# Designing a minibinder against cytosine deaminase

An aspartate stands out at this site on cytosine deaminase from Dikarya, placing a negative charge beside a largely nonpolar helical surface. The 92-residue minibinder meets the site mainly through its second and third helices and the loop that follows them. Every complex described here is a computed model, and every binding outcome is a prediction, not a measurement.

Target sequence: MPFDDTKGLQIAIEEAITGRDEGGVPIGGCLVDEDGKVLGRGHNMRIQKGSATLHGEISTLENAGRLKGNVYKSCTMYTTLSPCDMCTGAIIMYGIKRVVMGENDTFVGGEDYLRQRGVEVINMDNQQCKDLMAQFIKEKPEEWNEDIGTE

Starting binder: MSFLEQAEDVEREVAGGDAEAVERANRRISRLAQQARRRGPLSPEENALYVVALLAIFQRWYVLQGGGTPEDLDVDLTPEELEIIARLRAEQ

Predicted complex (target, then binder):
């Protein structure tokens, strides 16, 4: 059996909370191998570093460092929100075969394309992930609109 | 501009680009995809163009971060996507 998805998502949620406490977008991620080892974790750094590219998944991959290419193929990427378009590209490029997301009520990114490519995509429909995003959007709607490219 | 023209603009913008080009390309593909999704699921042509743009963006980001070359990563378009892209480009 794969690593407990509830635990993996909880790590991503902890990153999202850390990001929130830093004043950033509360989106987190973690990368876990087939043995349950956390290879990396991170959170969206758009506001903290002024970066449109350091989303939760990209930060997670950067923090994991460069792994041998075959390692990614047995990993699960946990993310608190549906992966954005660049993160979808990263998942495909690394060959990651399993993604567990916290919710897609707030935003729907590339999840359908990931499924079409044979990536297992699980939506845990997690209320805490939704609440974190709802509170952020209520407090900083301009920052959210900029993050998703509607402005 | 058509979806095709916009996706090709994204590819062109990110080719050889710096970090700002990657950020602009990422915003452009995100806006393009979200606008198209309001009309419904992306068509097979739109999906093929979308994934080519995504891979170009991430590949450029990967190089800029000192990650090496795309050969280090498992990069593949599906046979269907390759056929669609070849057809669309021949029609230009």
């Amino acid at each position: 059996m794969p690593f407990d998805d509830t635990k993996g998502l909880q790590i991503a949620i902890e990153e999202a909370i850390t990001g929130r406490d830093e004043g950033g977008v509360p989106i987190g991620g973690c990368l876990v191998d087939e043995d349950g080892k956390v290879l990396g974790r991170g959170h969206n750094m758009r506001i903290q570093k002024g970066s449109a590219t350091l989303h939760g998944e990209i930060s997670t991959l950067e923090n994991a460092g460069r792994l041998k290419g075959n390692v990614y193929k047995s990993c699960t990427m946990y993310t608190t929100l549906s992966p954005c378009d660049m993160c979808t590209g990263a998942i495909i490029m690394y060959g990651i075969k399993r993604v567990v997301m916290g919710e897609n009520d707030t935003f729907v990114g590339g999840e359908d394309y990931l499924r079409q490519r044979g990536v297992e995509v699980i939506n845990m429909d997690n209320q805490q992930c939704k609440d974190l995003m709802a509170q952020f959007i209520k407090e900083k709607p301009e920052e959210w609109n900029e993050d998703i490219g509607t402005e | 501009m058509s979806f095709l023209e916009q996706a090709e603009d994204v590819e062109r913008e990110v080719a050889g680009g710096d970090a700002e080009a990657v950020e602009r390309a990422n915003r452009r593909i995100s806006r393009l995809a979200q606008q198209a999704r309001r009309r419904g699921p992306l068509s097979p042509e739109e999906n093929a163009l979308y994934v080519v743009a995504l891979l170009a963006i991430f590949q450029r980001w990967y190089v800029l971060q000192g990650g090496g070359t795309p050969e280090d990563l498992d990069v593949d378009l599906t046979p269907e996507e390759l056929e669609i892209i070849a057809r669309l480009r021949a029609e230009q």

Each trial makes one or more replacements in the parent, the best design so far.

## The central helices and adjoining loop

Trial 1 combines L54E, Y62F and L73S. Binder L54, in helix 3, rests on target D85, T88 and G89; Y62 grazes target R66 and Y94; and loop residue L73 covers target M93 and Y94. According to the model, the set likely diminishes binding greatly, and it is dropped. No reliable pose emerges. A carboxylate placed near target D85 may be repelled, although the other replacements could share the blame.

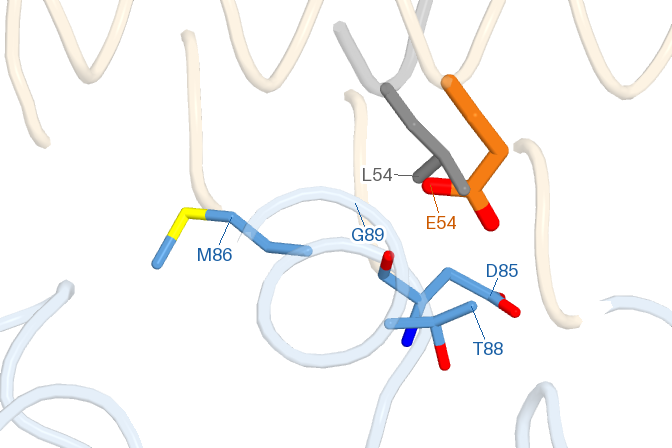
L54E is shown with the old side chain in gray, the new one in orange, and target D85, M86, T88 and G89 in blue. In every panel, a dashed line is a polar contact in that particular model; the discussion ignores those that don't recur across predictions.

Trial 2 pairs Y50K with D76Y. Binder Y50, in helix 3, lies against target D85 and hydrogen-bonds to it, while the loop backbone at D76 bonds to target R117. The variant is predicted to bind about as well as the parent, which is retained. K50 forms a salt bridge with target D85, and Y76 keeps the backbone bond while reaching target M93. Packing lost at binder L54 and V75 may offset these gains.

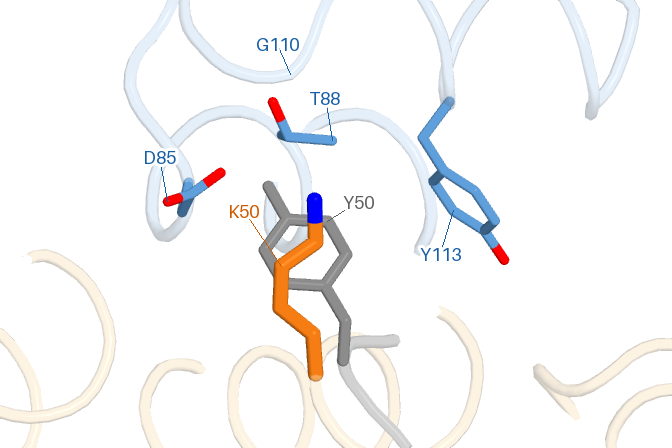
Y50K is shown with target D85, T88, G110 and Y113.

Trial 3 makes D9E, F58R and V75A. Binder D9, in helix 1, has no steady contact; F58, in helix 3, nestles among target I58, G89, A90, M93 and Y94; and loop residue V75 touches target M93. Were the binder to take on these replacements, the expected result would be a large loss of binding, so the parent stays. The model cannot place the variant with confidence. A charge in the ring's nonpolar seat is a plausible cause, though not isolated here.

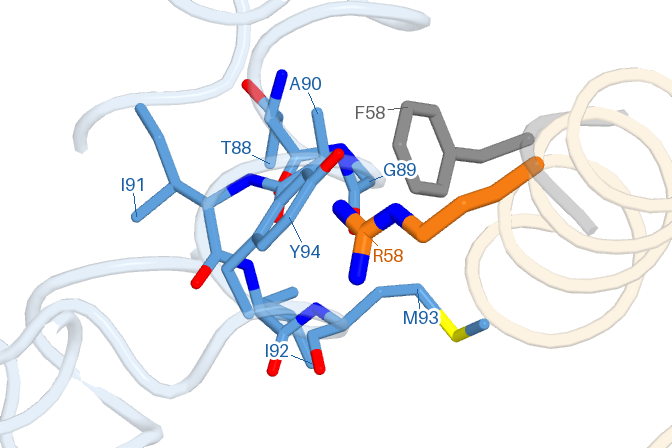
F58R is overlaid on the parent's pose near target G89, A90, M93 and Y94.

Trial 4 introduces S30Q and R37K in helix 2 and W61F in helix 3. Binder S30 hydrogen-bonds to target D85, R37 pairs with that aspartate and bonds to the target G109 backbone, and W61 lies over target T53, I58 and M86. Predicted target engagement is reduced, and the set is discarded. Q30 gains contact with target I148 and F61 keeps the tryptophan's partners, but K37 only brushes target V108. Lysine may be unable to bridge separate acceptors as arginine's broad guanidinium group does.

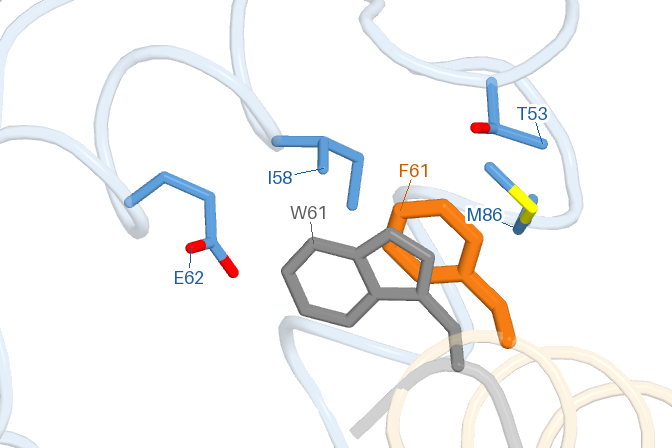
W61F is shown with target T53, I58, E62 and M86.

Trial 5 couples L54V with L77Y. Binder L54 contacts target D85, T88 and G89, and loop residue L77 lies just within reach of target R117. In a word, the prediction is better, and the variant becomes the parent. V54 still meets target D85 and G89, while Y77 remains peripheral. Binder V51 shifts from target Y113 to I92, and binder R37 gains a bond to the target V108 backbone. The shorter valine may let the helices settle differently, but neither replacement is tested alone.

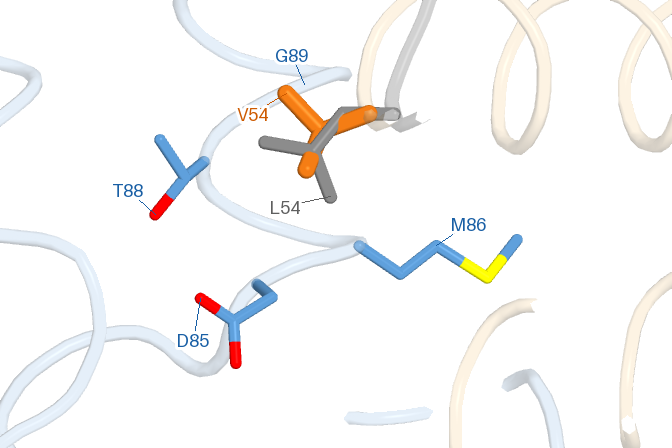
L54V is shown with target D85, M86, T88 and G89.

Trial 6 makes F58R alone, replacing the ring that contacts target I58, M86, G89, A90, M93 and Y94. Compared with the parent, this produces far looser predicted binding and is not kept. No dependable pose is found, and here the loss belongs to a single replacement. The small target residues G89 and A90 probably leave a hollow that suits a flat ring and offers a buried charge no partner.

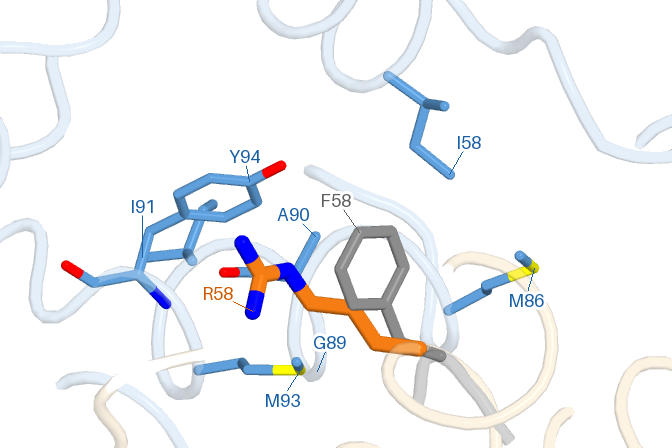
F58R is overlaid on the parent's pose near target I58, M86, G89, A90, M93 and Y94.

## Helix 3 and its flanking contacts

Trial 7 makes V51G, removing a helix 3 side chain that leans on target I92. The model indicates that this likely enhances binding, and it is carried forward. G51 hardly reaches target Y113, but binder E81 regains a hydrogen bond to that tyrosine, lost in trial 5, as binder L42 lets go of it. Glycine usually destabilizes a helix, so the gain suggests that room around the target tyrosine matters more here.

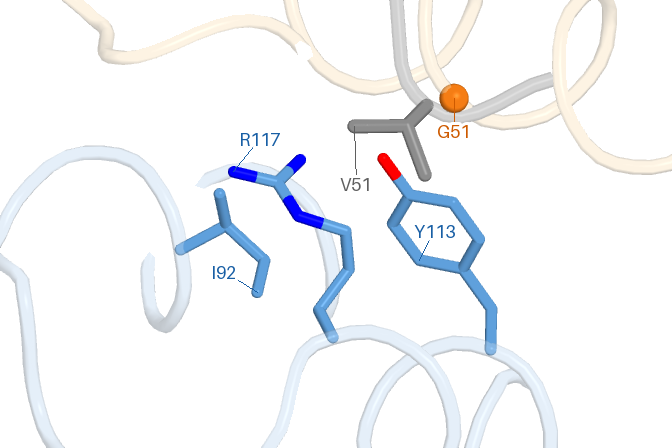
V51G is shown with target I92, Y113 and R117.

Trial 8 joins L49M and G67L. Binder L49, in helix 3, has no persistent target contact, and loop residue G67 bonds through its backbone to target R66. The variant is expected to bind more avidly than the parent and takes its place. M49 stays out of contact, L67 keeps the backbone bond, and binder R31 now rests on target G149. These contacts do not readily explain the gain.

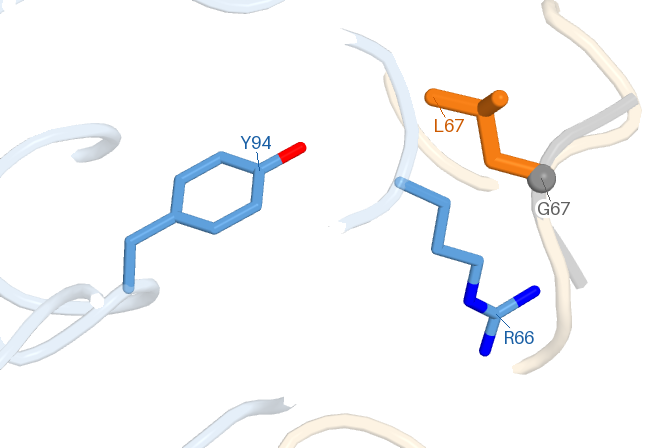
G67L is shown with target R66 and Y94.

Trial 9 combines R31Y, P44D and G51V. Binder R31, in helix 2, touches target G149; in helix 3, P44 has no steady partner and G51 grazes target Y113. Adopting these replacements would bring a predicted loss of binding, so the parent is unchanged. Y31 keeps the arginine's contact, D44 finds none, and V51 presses on target Y113. Binder R37 loses its bond to target V108, and binder Y50 leaves target G110. Renewed crowding at position 51 would agree with trial 7, though the other replacements may contribute.

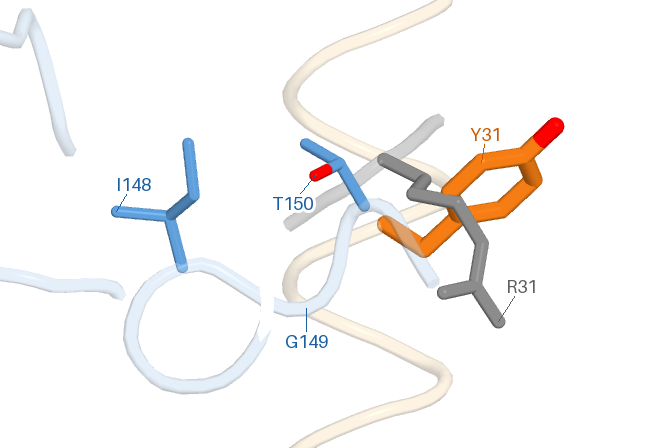
R31Y is shown with target I148, G149 and T150.

Trial 10 pairs I57L with D74P. Binder I57, in helix 3, sits against target M86, while loop residue D74 has no lasting contact in this parent. Modeled engagement is improved, and both replacements are kept. L57 stays on target M86, and P74 skims target M93. Leucine may fit the methionine better, or proline may stiffen the loop, but the contacts do not settle the matter.

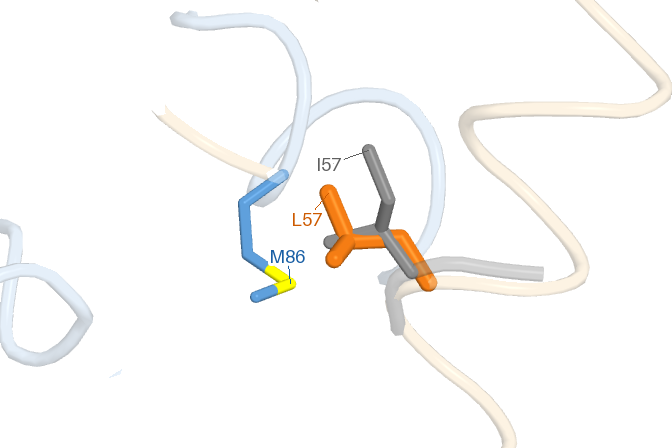
I57L is shown with target M86.

Trial 11 makes F58R and L67A. Binder F58 spans target M86, G89, A90, M93 and Y94, and the L67 backbone bonds to target R66. In short, the prediction is far worse, and the pair is dropped. The variant has no well-defined pose. Alanine can offer the same backbone bond, so the arginine is the likelier cause.

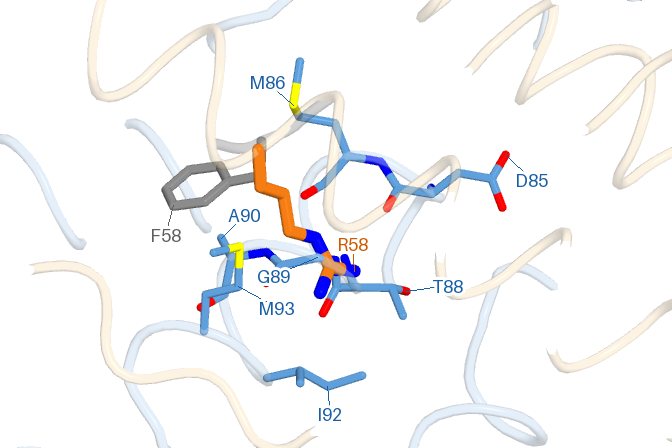
F58R is overlaid on the parent's pose near target D85, M86, G89, A90 and M93.

Trial 12 combines F58R with E81Q. Binder F58 occupies the same seat, while E81, in helix 4, touches and hydrogen-bonds to target Y113 and forms a salt bridge with target R117. Relative to the parent, the pair gives much looser computed binding and is rejected. The pose is again uncertain. Glutamine cannot form the salt bridge, but F58R alone produces a large predicted loss, so the effect of E81Q is unknown.

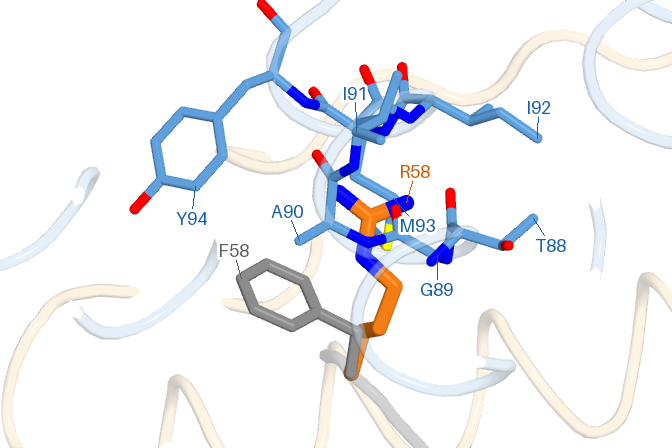
F58R is overlaid on the parent's pose near target T88, G89, A90, M93 and Y94.

## Surfaces around target D112 and M86

Trial 13 introduces L32A, L42F and N47L. Binder L32, in helix 2, and loop residue L42 lack steady contacts, while N47, in helix 3, hydrogen-bonds to target Q116. By the model's account, the set likely enhances binding, and the variant becomes the parent. L47 lies across target D112, Y113 and Q116, F42 brushes target D112, and A32 remains out of contact. Binder R37 moves its salt bridge from target D85 to D112, and binder I29 and V54 gain packing on target D85 and Y113, respectively. Broader packing may outweigh the hydrogen bonds lost at binder S30 and Q34.

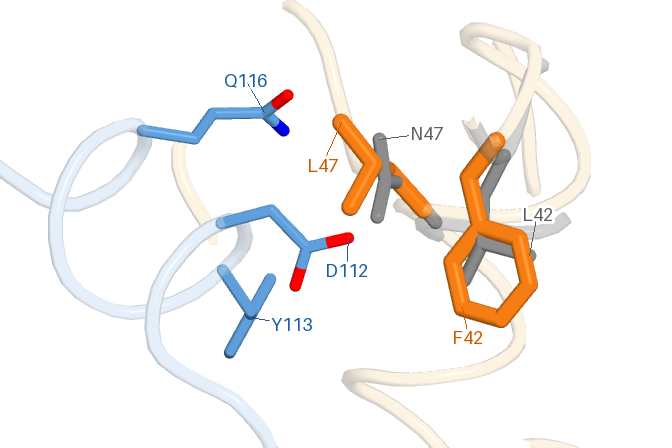
N47L and L42F are shown with target D112, Y113 and Q116.

Trial 14 couples L57Y with L73Q, replacing leucines that rest on target M86 and M93, respectively. The variant is predicted to bind far less avidly than the parent and is set aside. Y57 touches target D85 and M86 and bonds to the latter's backbone, while Q73 only grazes target M93 and Y94. Binder V54 loses target Y113, and binder W61 loses target E62. Despite its added contacts, the bulky tyrosine may displace the helix, and glutamine may cover the methionine poorly.

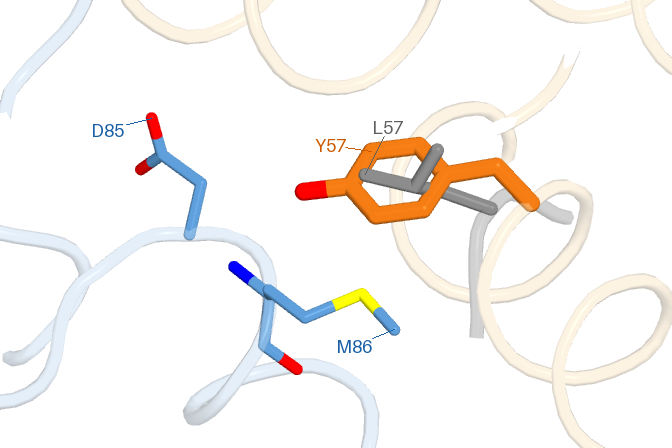
L57Y is shown with target D85 and M86.

Trial 15 makes Q34M and R37L in helix 2. Binder Q34 leans on target F107, and R37 bonds to the target G109 backbone while pairing with target D112. Were these adopted, the modeled result would be a loss of binding, so the parent stands. M34 touches target F107 and I148, L37 scarcely reaches target V108 and G109, and binder S30 loses a bond to the target I148 backbone. Removal of the arginine's polar links is a likely cause, consistent with trial 4, though neither trial isolates it.

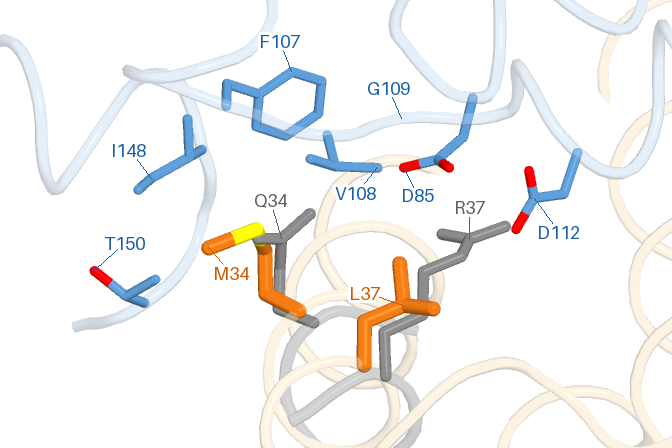
Q34M and R37L are shown with target F107, V108, G109, D112 and I148.

Trial 16 pairs F58W with Q59G in helix 3. Binder F58 contacts target M86, G89, A90, M93 and Y94, and Q59 rests on target M93. Predicted engagement is reduced, and the pair is not kept. W58 trades target M86 for I58, G59 nearly loses target M93, and binder W61 gives up its hydrogen bond to target T53 and its packing on target I58 and E62. The larger ring may dislodge this neighbor, or glycine may loosen the helix.

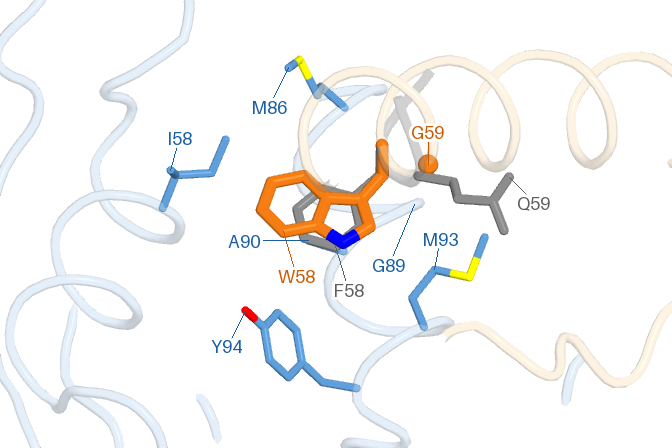
F58W and Q59G are shown with target I58, M86, G89, A90, M93 and Y94.

## The whole interface

The best design comes from trial 13 and carries L32A, L42F, N47L, L49M, V51G, L54V, I57L, G67L, D74P and L77Y. It is predicted to bind far better than the starting binder, with a confidently modeled interface.

Final binder: MSFLEQAEDVEREVAGGDAEAVERANRRISRAAQQARRRGPFSPEELAMYGVAVLALFQRWYVLQGLGTPEDLPVDYTPEELEIIARLRAEQ

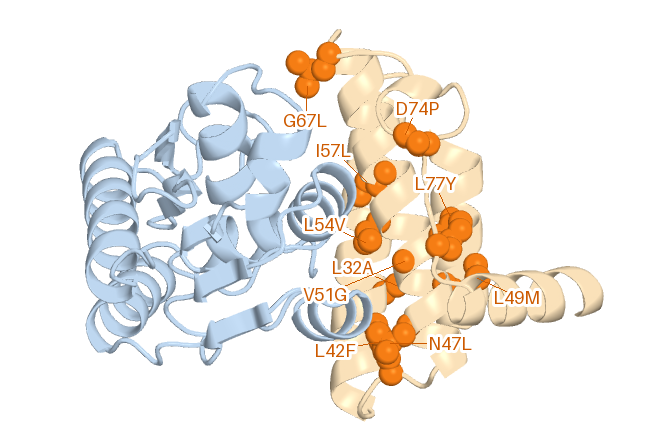
The final complex is shown with the target in pale blue, the binder in pale orange, and side chains that differ from the start as orange spheres.

The predictions favor a closely fitted nonpolar face on binder helix 3. The firmest evidence concerns position 58, where phenylalanine covers target G89 and A90 and arginine alone causes a large predicted loss. Around it, the favored design has a compact valine at 54, leucine at 57 against target M86, tryptophan at 61, and leucine at 73 against target M93. Near target Y113, glycine is preferred to valine at binder position 51, and leucine at 47 extends the packing.

Polar binder residues border this face: Y50 bonds to target D85, R37 to target G109 and D112, and E81 to target Y113 and R117. The predictions disfavor variants with a charge at binder position 54 or 58, a larger ring at 57 or 58, a polar side chain at 73, or no arginine at 37. Apart from F58R and V51G, these preferences rest on combined replacements and remain tentative.